# Side-chain changes in a minibinder against a sugar ABC transporter substrate-binding protein

The binder covers an exposed strand edge on its target, a sugar ABC transporter substrate-binding protein from Pseudomonadota, along with the neighboring sheet face, nearby loops and the C-terminal tail.

Target sequence: MKRCIKVFSVLTAISAAYAAPAMAREYPVGGPVQAHDMEIAANYLIGVDMAPMTKDMAMGTDTIHLETDVHATADNPWGFPDGAWVPYIGVDYTLTKKGSSWKNEGVLHAMTAKDGAHYANNVKMDGPGTYTVVFRYSSPETNGFLHHTDKETGTPGFWAPFTESFTFNYPQK

Starting binder, 67 residues: MSDSGDYRYRTARKEFEFDLRDPNNRDMLERVINFYGRRGWRVLELEWLPDDQLVVTFLRRRLVPRR

Folding the sequences together gives this model.
Amino acid sequence: MKRCIKVFSVLTAISAAYAAPAMAREYPVGGPVQAHDMEIAANYLIGVDMAPMTKDMAMGTDTIHLETDVHATADNPWGFPDGAWVPYIGVDYTLTKKGSSWKNEGVLHAMTAKDGAHYANNVKMDGPGTYTVVFRYSSPETNGFLHHTDKETGTPGFWAPFTESFTFNYPQK
Amino acid sequence: MSDSGDYRYRTARKEFEFDLRDPNNRDMLERVINFYGRRGWRVLELEWLPDDQLVVTFLRRRLVPRR
Repeated sequence: MKRCIKVFSVLTAISAAYAAPAMAREYPVGGPVQAHDMEIAANYLIGVDMAPMTKDMAMGTDTIHLETDVHATADNPWGFPDGAWVPYIGVDYTLTKKGSSWKNEGVLHAMTAKDGAHYANNVKMDGPGTYTVVFRYSSPETNGFLHHTDKETGTPGFWAPFTESFTFNYPQK
Repeated sequence: MSDSGDYRYRTARKEFEFDLRDPNNRDMLERVINFYGRRGWRVLELEWLPDDQLVVTFLRRRLVPRR
């Protein structure tokens, strides 16, 4: 019980025990890897709430907050500062479980948290196991992000859609 | 920022839990620390838990004007 507090109420208040592991603890999914003048990592959390609500947000047991962090490298050709979050990326995910025909597919949404902007969603898992996630990234310019093309101020376009694949255990033992 | 203004730090924390029994997690540890380090995050604390779990707490500070 990681918690000094006997928190909370009444007979009542102290118990951060079952809440403590959910306090924004991040678990690795994969990366960091470099690709396309970006550095890409993925992780999950449990117990994240978001607003506004969308229909594709999973709820209930066996739900994780699956996220990917995508940041420009120092030498990116688009004028982003070193380490800047890259906006307007479209991100799809496909989750599969080792030894099962189970599959879950969906999209990640751009959002922000106290630690910065990222792409994530709450997604349903299929109980304990070894999972593979494939993220498919589509470029900012295909999602409405313009870039200059004139001789003096232009940048190259972004990249063709690509994937990154990671294998991880859920829940982390 | 004004030289005559009062300033204070705004802080943020994030905690990562690595399963050091998992070779993938062991291989990722240094890379994750460096990934967040390049983005201004410093390791504040390491906590070893049972079953070879390692919790890394990152801290990031930024200077903001005092209101």

The binder's first strand pairs with the target's backbone at E26, and its helix lies across the target's P32, E39 and H71. All structures and binding effects here are model predictions, and experiments might show something different.

## E47Y and Q53Y

The binder's E47, on the second strand, has no lasting target contact, while Q53, on the third, rests against the target's K173 and hydrogen bonds to its backbone. For this variant, predicted affinity declines from the starting design.

Y53 keeps the same contacts and Y47 finds none, so the interface does not explain the loss. The starting design remains the running best.

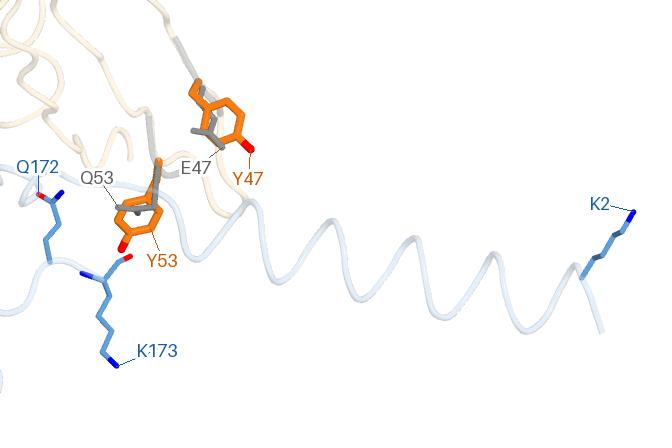
Q53Y and E47Y, with old side chains in gray, new ones in orange, and target residues K2, Q172 and K173 in blue. These views use one predicted model apiece and draw its polar contacts as dashes; the discussion ignores those that don't recur across predictions.

## R31H and R39Q

On the binder's helix, R31 touches the target's P32, and R39 forms a salt bridge with the target's E39 while leaning on H71. With both changes in place, the modelled binder appears to underperform the running best.

H31 still touches P32, and Q39 trades the salt bridge for a hydrogen bond to H71. The binder's M28 also shifts from the target's P28 and G30 to P32. Either the lost charge pair or this shift could be responsible.

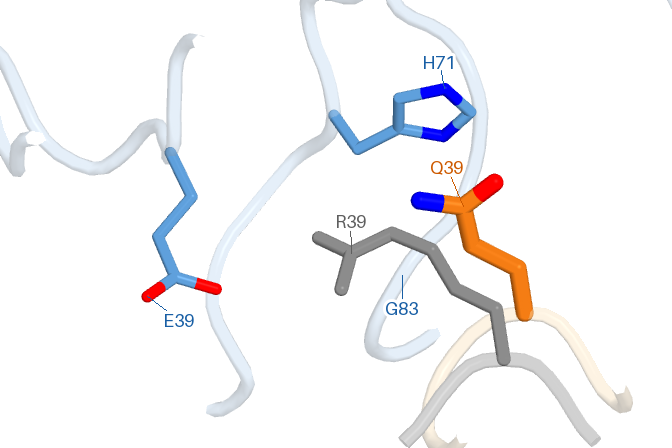
R39Q with target residues E39, H71 and G83.

## F18L and R39Y

The binder's F18, on the first strand, sits against the target's P28, and R39 pairs with the target's E39. As far as predicted binding goes, these changes are strongly detrimental.

L18 only grazes P28. Y39 loses the salt bridge, hydrogen bonds to the target's H71 and reaches G83. Aromatic rings stack well on proline, so losing the phenylalanine plausibly contributes.

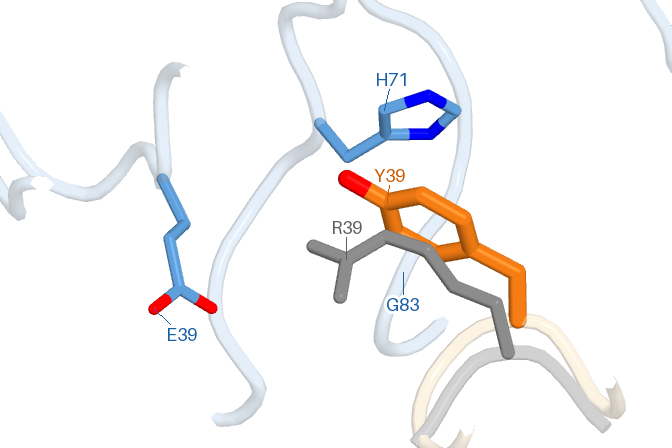
R39Y with target residues E39, H71 and G83.

## R39Y and R60H

The binder's R39 contacts the target's E39 and H71, while R60, on the third strand, just brushes the target's K114 to G116 loop. For this variant, computed affinity declines.

Y39 hydrogen bonds to E39 and lies against H71 and G83, and H60 loses touch with the loop. The drop is smaller than when R39Y accompanies F18L, which suggests that F18L carries a cost of its own.

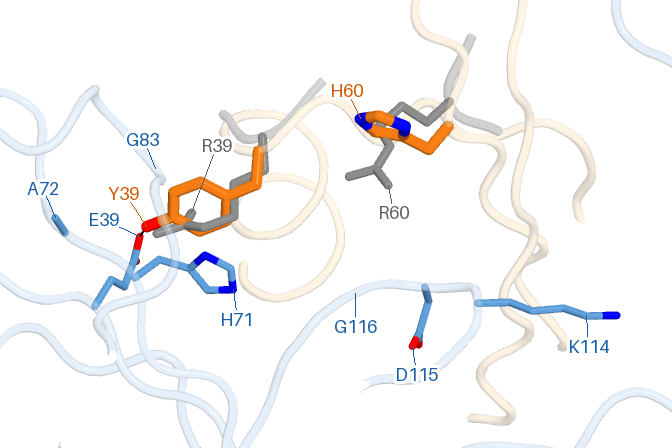
R39Y and R60H with target residues E39, H71, A72, G83, K114, D115 and G116.

## E15R and D19T

On the binder's first strand, E15 forms a salt bridge with the target's R25 and pairs with the backbone of E26. The binder's D19 touches the target's Q172. With E15R and D19T in place, the binder is predicted to underperform the running best.

R15 keeps the backbone pairing and reaches the target's M23, but puts a positive charge beside R25. Since T19 still touches Q172, repulsion is the likelier cause.

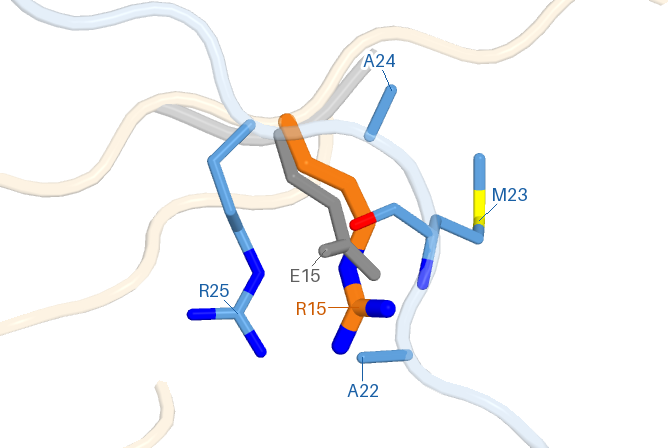
E15R with target residues A22, M23, A24 and R25.

## F18W and F35R

The binder's F18 rests on the target's P28, and its helix residue F35 spans the target's P32, E39, A41, D69 and H71. For modelled binding, the pair is severely detrimental.

The variant cannot be placed reliably on the target, so its contacts are unknown. Arginine may be a poor substitute for a closely packed ring, even with acidic residues nearby, and tryptophan may crowd P28.

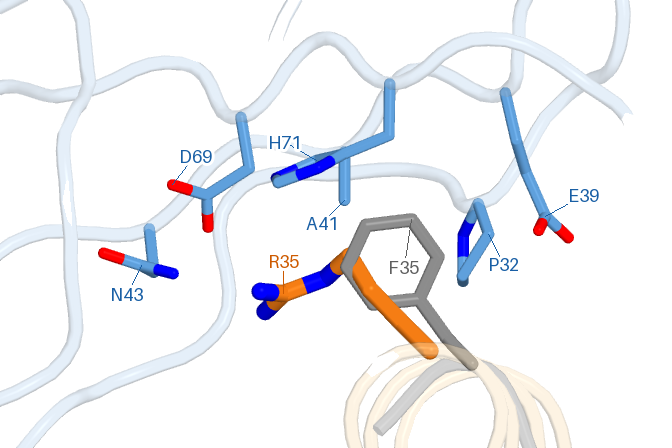
F35R, laid onto the earlier design's pose, with target residues P32, E39, A41, N43, D69 and H71.

## F16H and R39Y

The binder's F16, on the first strand, lies against the target's E26, P28 and N43, and R39 pairs with the target's E39. For this variant, predicted affinity falls sharply.

H16 hydrogen bonds to E26 but leaves P28 and N43, and the binder's K14 loses its salt bridge to E26. Y39 makes the same contacts as in the milder R39Y and R60H variant, suggesting that a polar residue at position 16 adds to the damage.

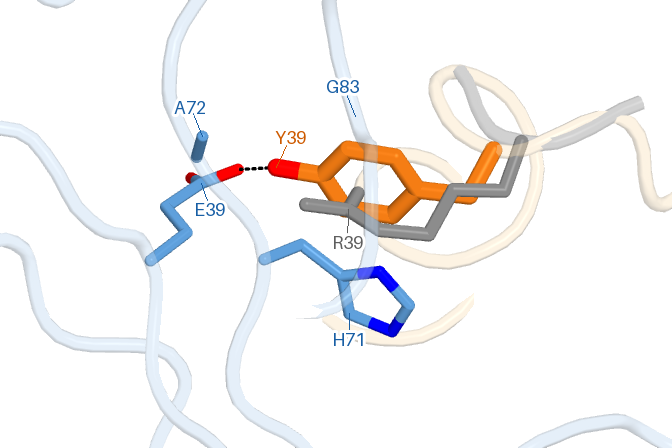
R39Y with target residues E39, H71, A72 and G83.

## D19G and R38S

The binder's D19 touches the target's Q172, and R38, on the helix, forms a salt bridge with the target's E39. With D19G and R38S in place, the modelled binder appears to trail the running best.

G19 only skims the target's tail, S38 has no stable contact, and the binder's E17 loses its backbone hydrogen bond to Q172. New hydrogen bonds from binder D22 to target N169 and binder N25 to target Q172 apparently do not compensate. Glycine may also loosen the strand.

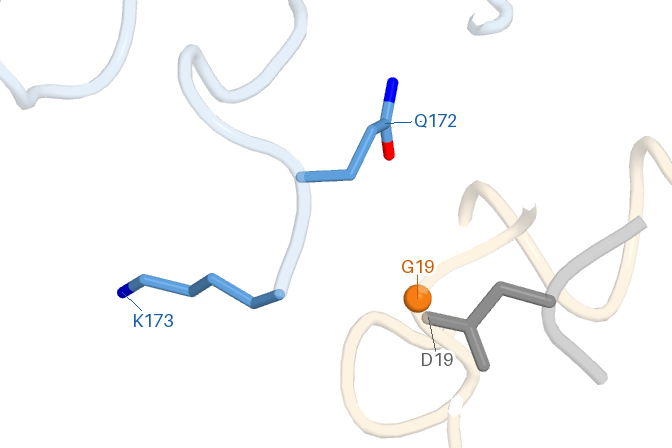
D19G with target residues Q172 and K173.

## E17D and R38E

The binder's E17, on the first strand, forms a salt bridge with the target's R25, lies against Y27, and makes backbone hydrogen bonds with E26 and Q172. The binder's R38 pairs with the target's E39. As far as predicted binding goes, the combination is highly detrimental.

No dependable binding arrangement emerges. Aspartate is shorter and less suited to strands than glutamate, and E38 would face another negative charge, so both may contribute.

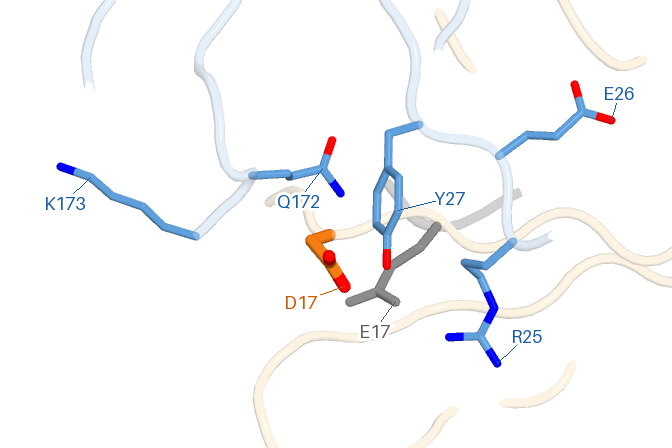
E17D, laid onto the earlier design's pose, with target residues R25, E26, Y27, Q172 and K173.

## D19L and F35V

The binder's D19 meets the target's Q172, and F35 covers the target's sheet beside P32. For this variant, expected affinity declines.

L19 keeps its contact. V35 retains the target's P32 and E39 but no longer reaches A41, D69 or H71, and the binder's F16 slips off the target's P28. Valine is probably too small for this broad patch.

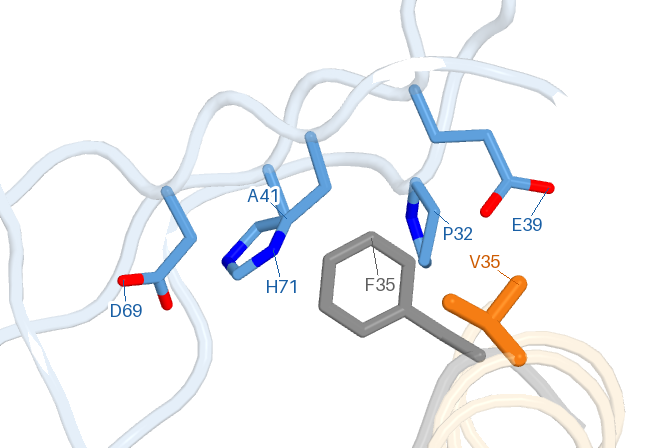
F35V with target residues P32, E39, A41, D69 and H71.

## E15Q and R60F

The binder's E15 pairs with the target's R25, and R60 sits at the fringe of the target's D115 loop. With E15Q and R60F in place, the binder is predicted to fall far below the running best.

The complex is too uncertain to read. Like E15R, E15Q removes the negative charge facing R25, a possible shared cause, though phenylalanine beside a charged loop could also hurt.

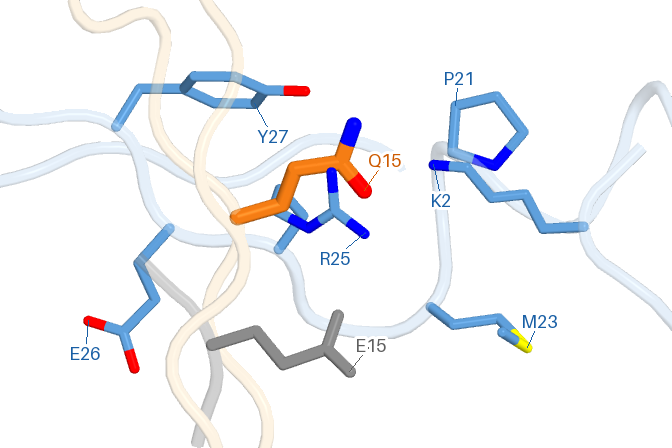
E15Q, laid onto the earlier design's pose, with target residues K2, P21, M23, R25, E26 and Y27.

## F16N and R31I

The binder's F16 contacts the target's E26, P28 and N43, and R31 rests on the target's P32. For computed binding, these changes are strongly detrimental.

The binder has no reliable placement. Both variants with a polar residue at position 16 fare badly, consistent with a need for nonpolar cover over P28, although R31I may share the blame.

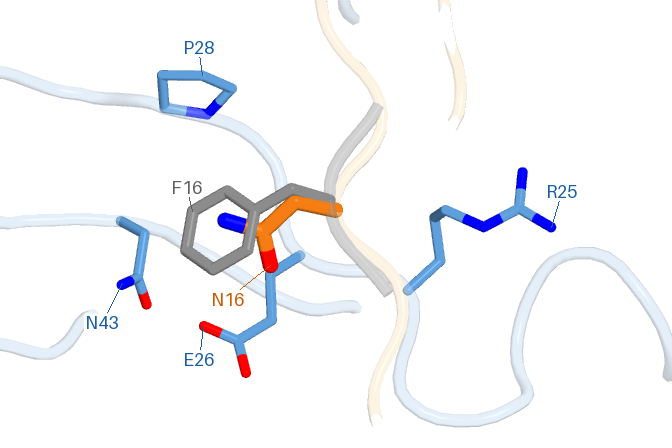
F16N, laid onto the earlier design's pose, with target residues R25, E26, P28 and N43.

## R38E and Q53V

The binder's R38 pairs with the target's E39, and Q53 hydrogen bonds to the backbone of the target's K173. For this variant, predicted affinity declines.

E38 puts like charges together, and V53 loses the hydrogen bond and scarcely reaches K173. Either could weaken the modelled binding. The loss is smaller than with E17D and R38E, hinting that E17D is costly too.

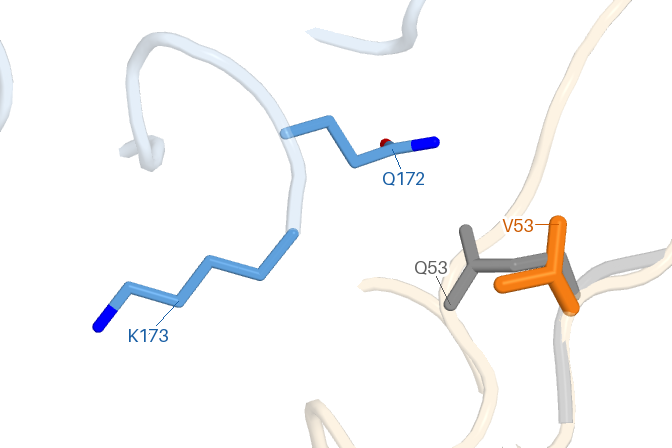
Q53V with target residues Q172 and K173.

## F16I and R39N

The binder's F16 contacts the target's E26, P28 and N43, and R39 contacts the target's E39 and H71. With F16I and R39N in place, the modelled binder appears to outbind the running best.

I16 keeps E26 and P28. N39 gives up the salt bridge but stays against H71 and hydrogen bonds to the backbone of the target's G83. The binder's K14 and F35 gain packing against the target's E26 and I40, respectively.

Isoleucine is nonpolar and favors strands, while asparagine may have the length for a backbone bond that glutamine and tyrosine do not make. Neither change is tested alone, and both carry forward in the new running best.

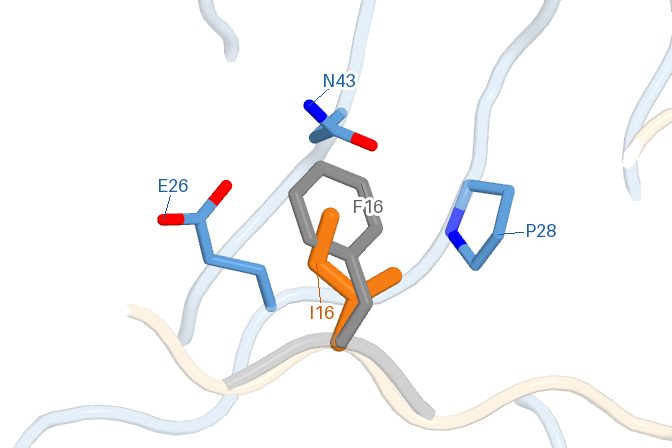
F16I, with the old binder laid onto the new pose, beside target residues E26, P28 and N43.

## N25H and W41F

The binder's N25, on the helix, lightly brushes the target's P28 and Q172, and its loop residue W41 lies against the target's D115. As far as predicted binding goes, this pair is severely detrimental.

No trustworthy complex is available to explain the result. The smaller phenylalanine might give less support at D115 or within the binder's own fold. Neither change is kept from this variant.

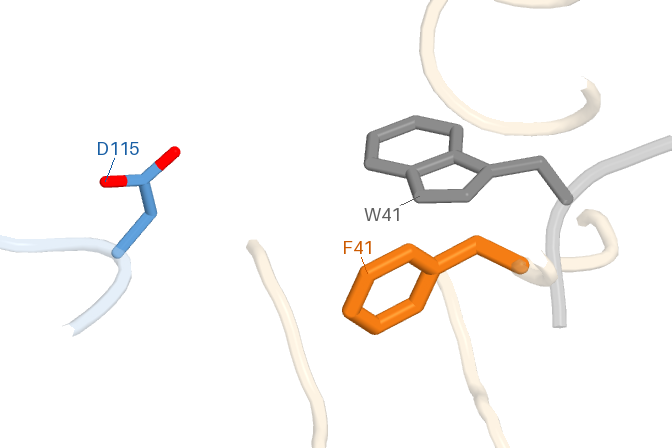
W41F with target residue D115.

## E17Q and N25H

The binder's E17 forms a salt bridge with the target's R25 within the strand pairing, and N25 makes only glancing contact with the target's P28 and Q172. For this variant, predicted affinity improves.

Q17 replaces the salt bridge with a hydrogen bond and keeps its packing and backbone bonds. H25 now settles against P28, and its ring may add useful cover there, though the credit cannot be divided. Since N25H is tolerated here, W41F is the likelier cause of the preceding loss. E17Q and N25H both join the running best.

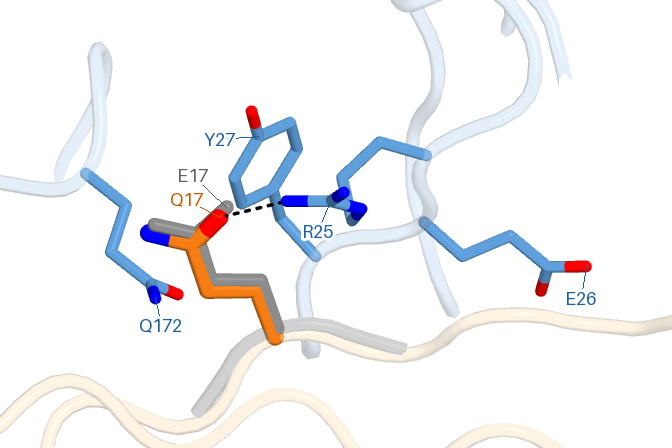
E17Q with target residues R25, E26, Y27 and Q172.

## Q17W and N39Q

The binder's Q17 hydrogen bonds to the target's R25, and N39 to the backbone of the target's G83. With Q17W and N39Q in place, the binder is expected to underperform the running best.

Both new residues still pack against the target, but both side-chain hydrogen bonds disappear, as does the salt bridge from the binder's E15 to the target's R25. Extra bulk seems a poor exchange for these polar contacts, and the changes are dropped.

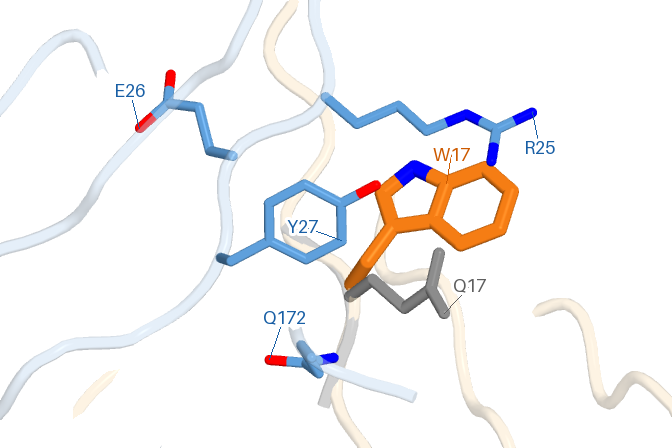
Q17W with target residues R25, E26, Y27 and Q172.

## The design with F16I, Q17, H25 and N39

The best design overall by predicted binding carries F16I, E17Q, N25H and R39N, and its interface is modelled with confidence.

Final sequence: MSDSGDYRYRTARKEIQFDLRDPNHRDMLERVINFYGRNGWRVLELEWLPDDQLVVTFLRRRLVPRR

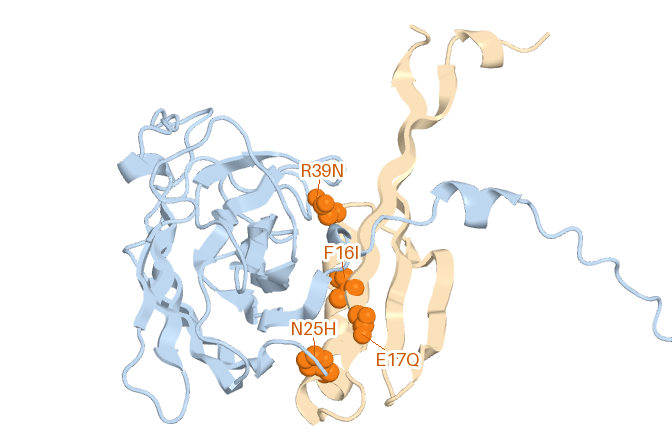
The whole final complex, with the target in pale blue, the binder in pale orange and the side chains that differ from the start as orange spheres.

## What this target wants from a binder

Because every variant combines two changes, preferences at single positions are inferences. The predictions favor a binder strand that pairs with the target's E26 through positions 15 and 17. Facing the target's R25, they favor an acid at 15 and a glutamine-length polar side chain at 17. Around the target's P28, they favor a nonpolar residue such as isoleucine at binder position 16, phenylalanine at 18 and histidine at 25.

On the binder's helix, they favor phenylalanine at 35 to span the sheet, a positive charge at 38 opposite the target's E39, and asparagine at 39 to reach the backbone of the target's G83. At the margins, they favor keeping the binder's W41 against the target's D115 and its Q53 beside the target's tail.

The predictions disfavor like charges near the target's R25 or E39, polar residues at binder position 16, smaller replacements for the rings at 18, 35 and 41, and added bulk at 17 or 39 that sacrifices a well-placed hydrogen bond.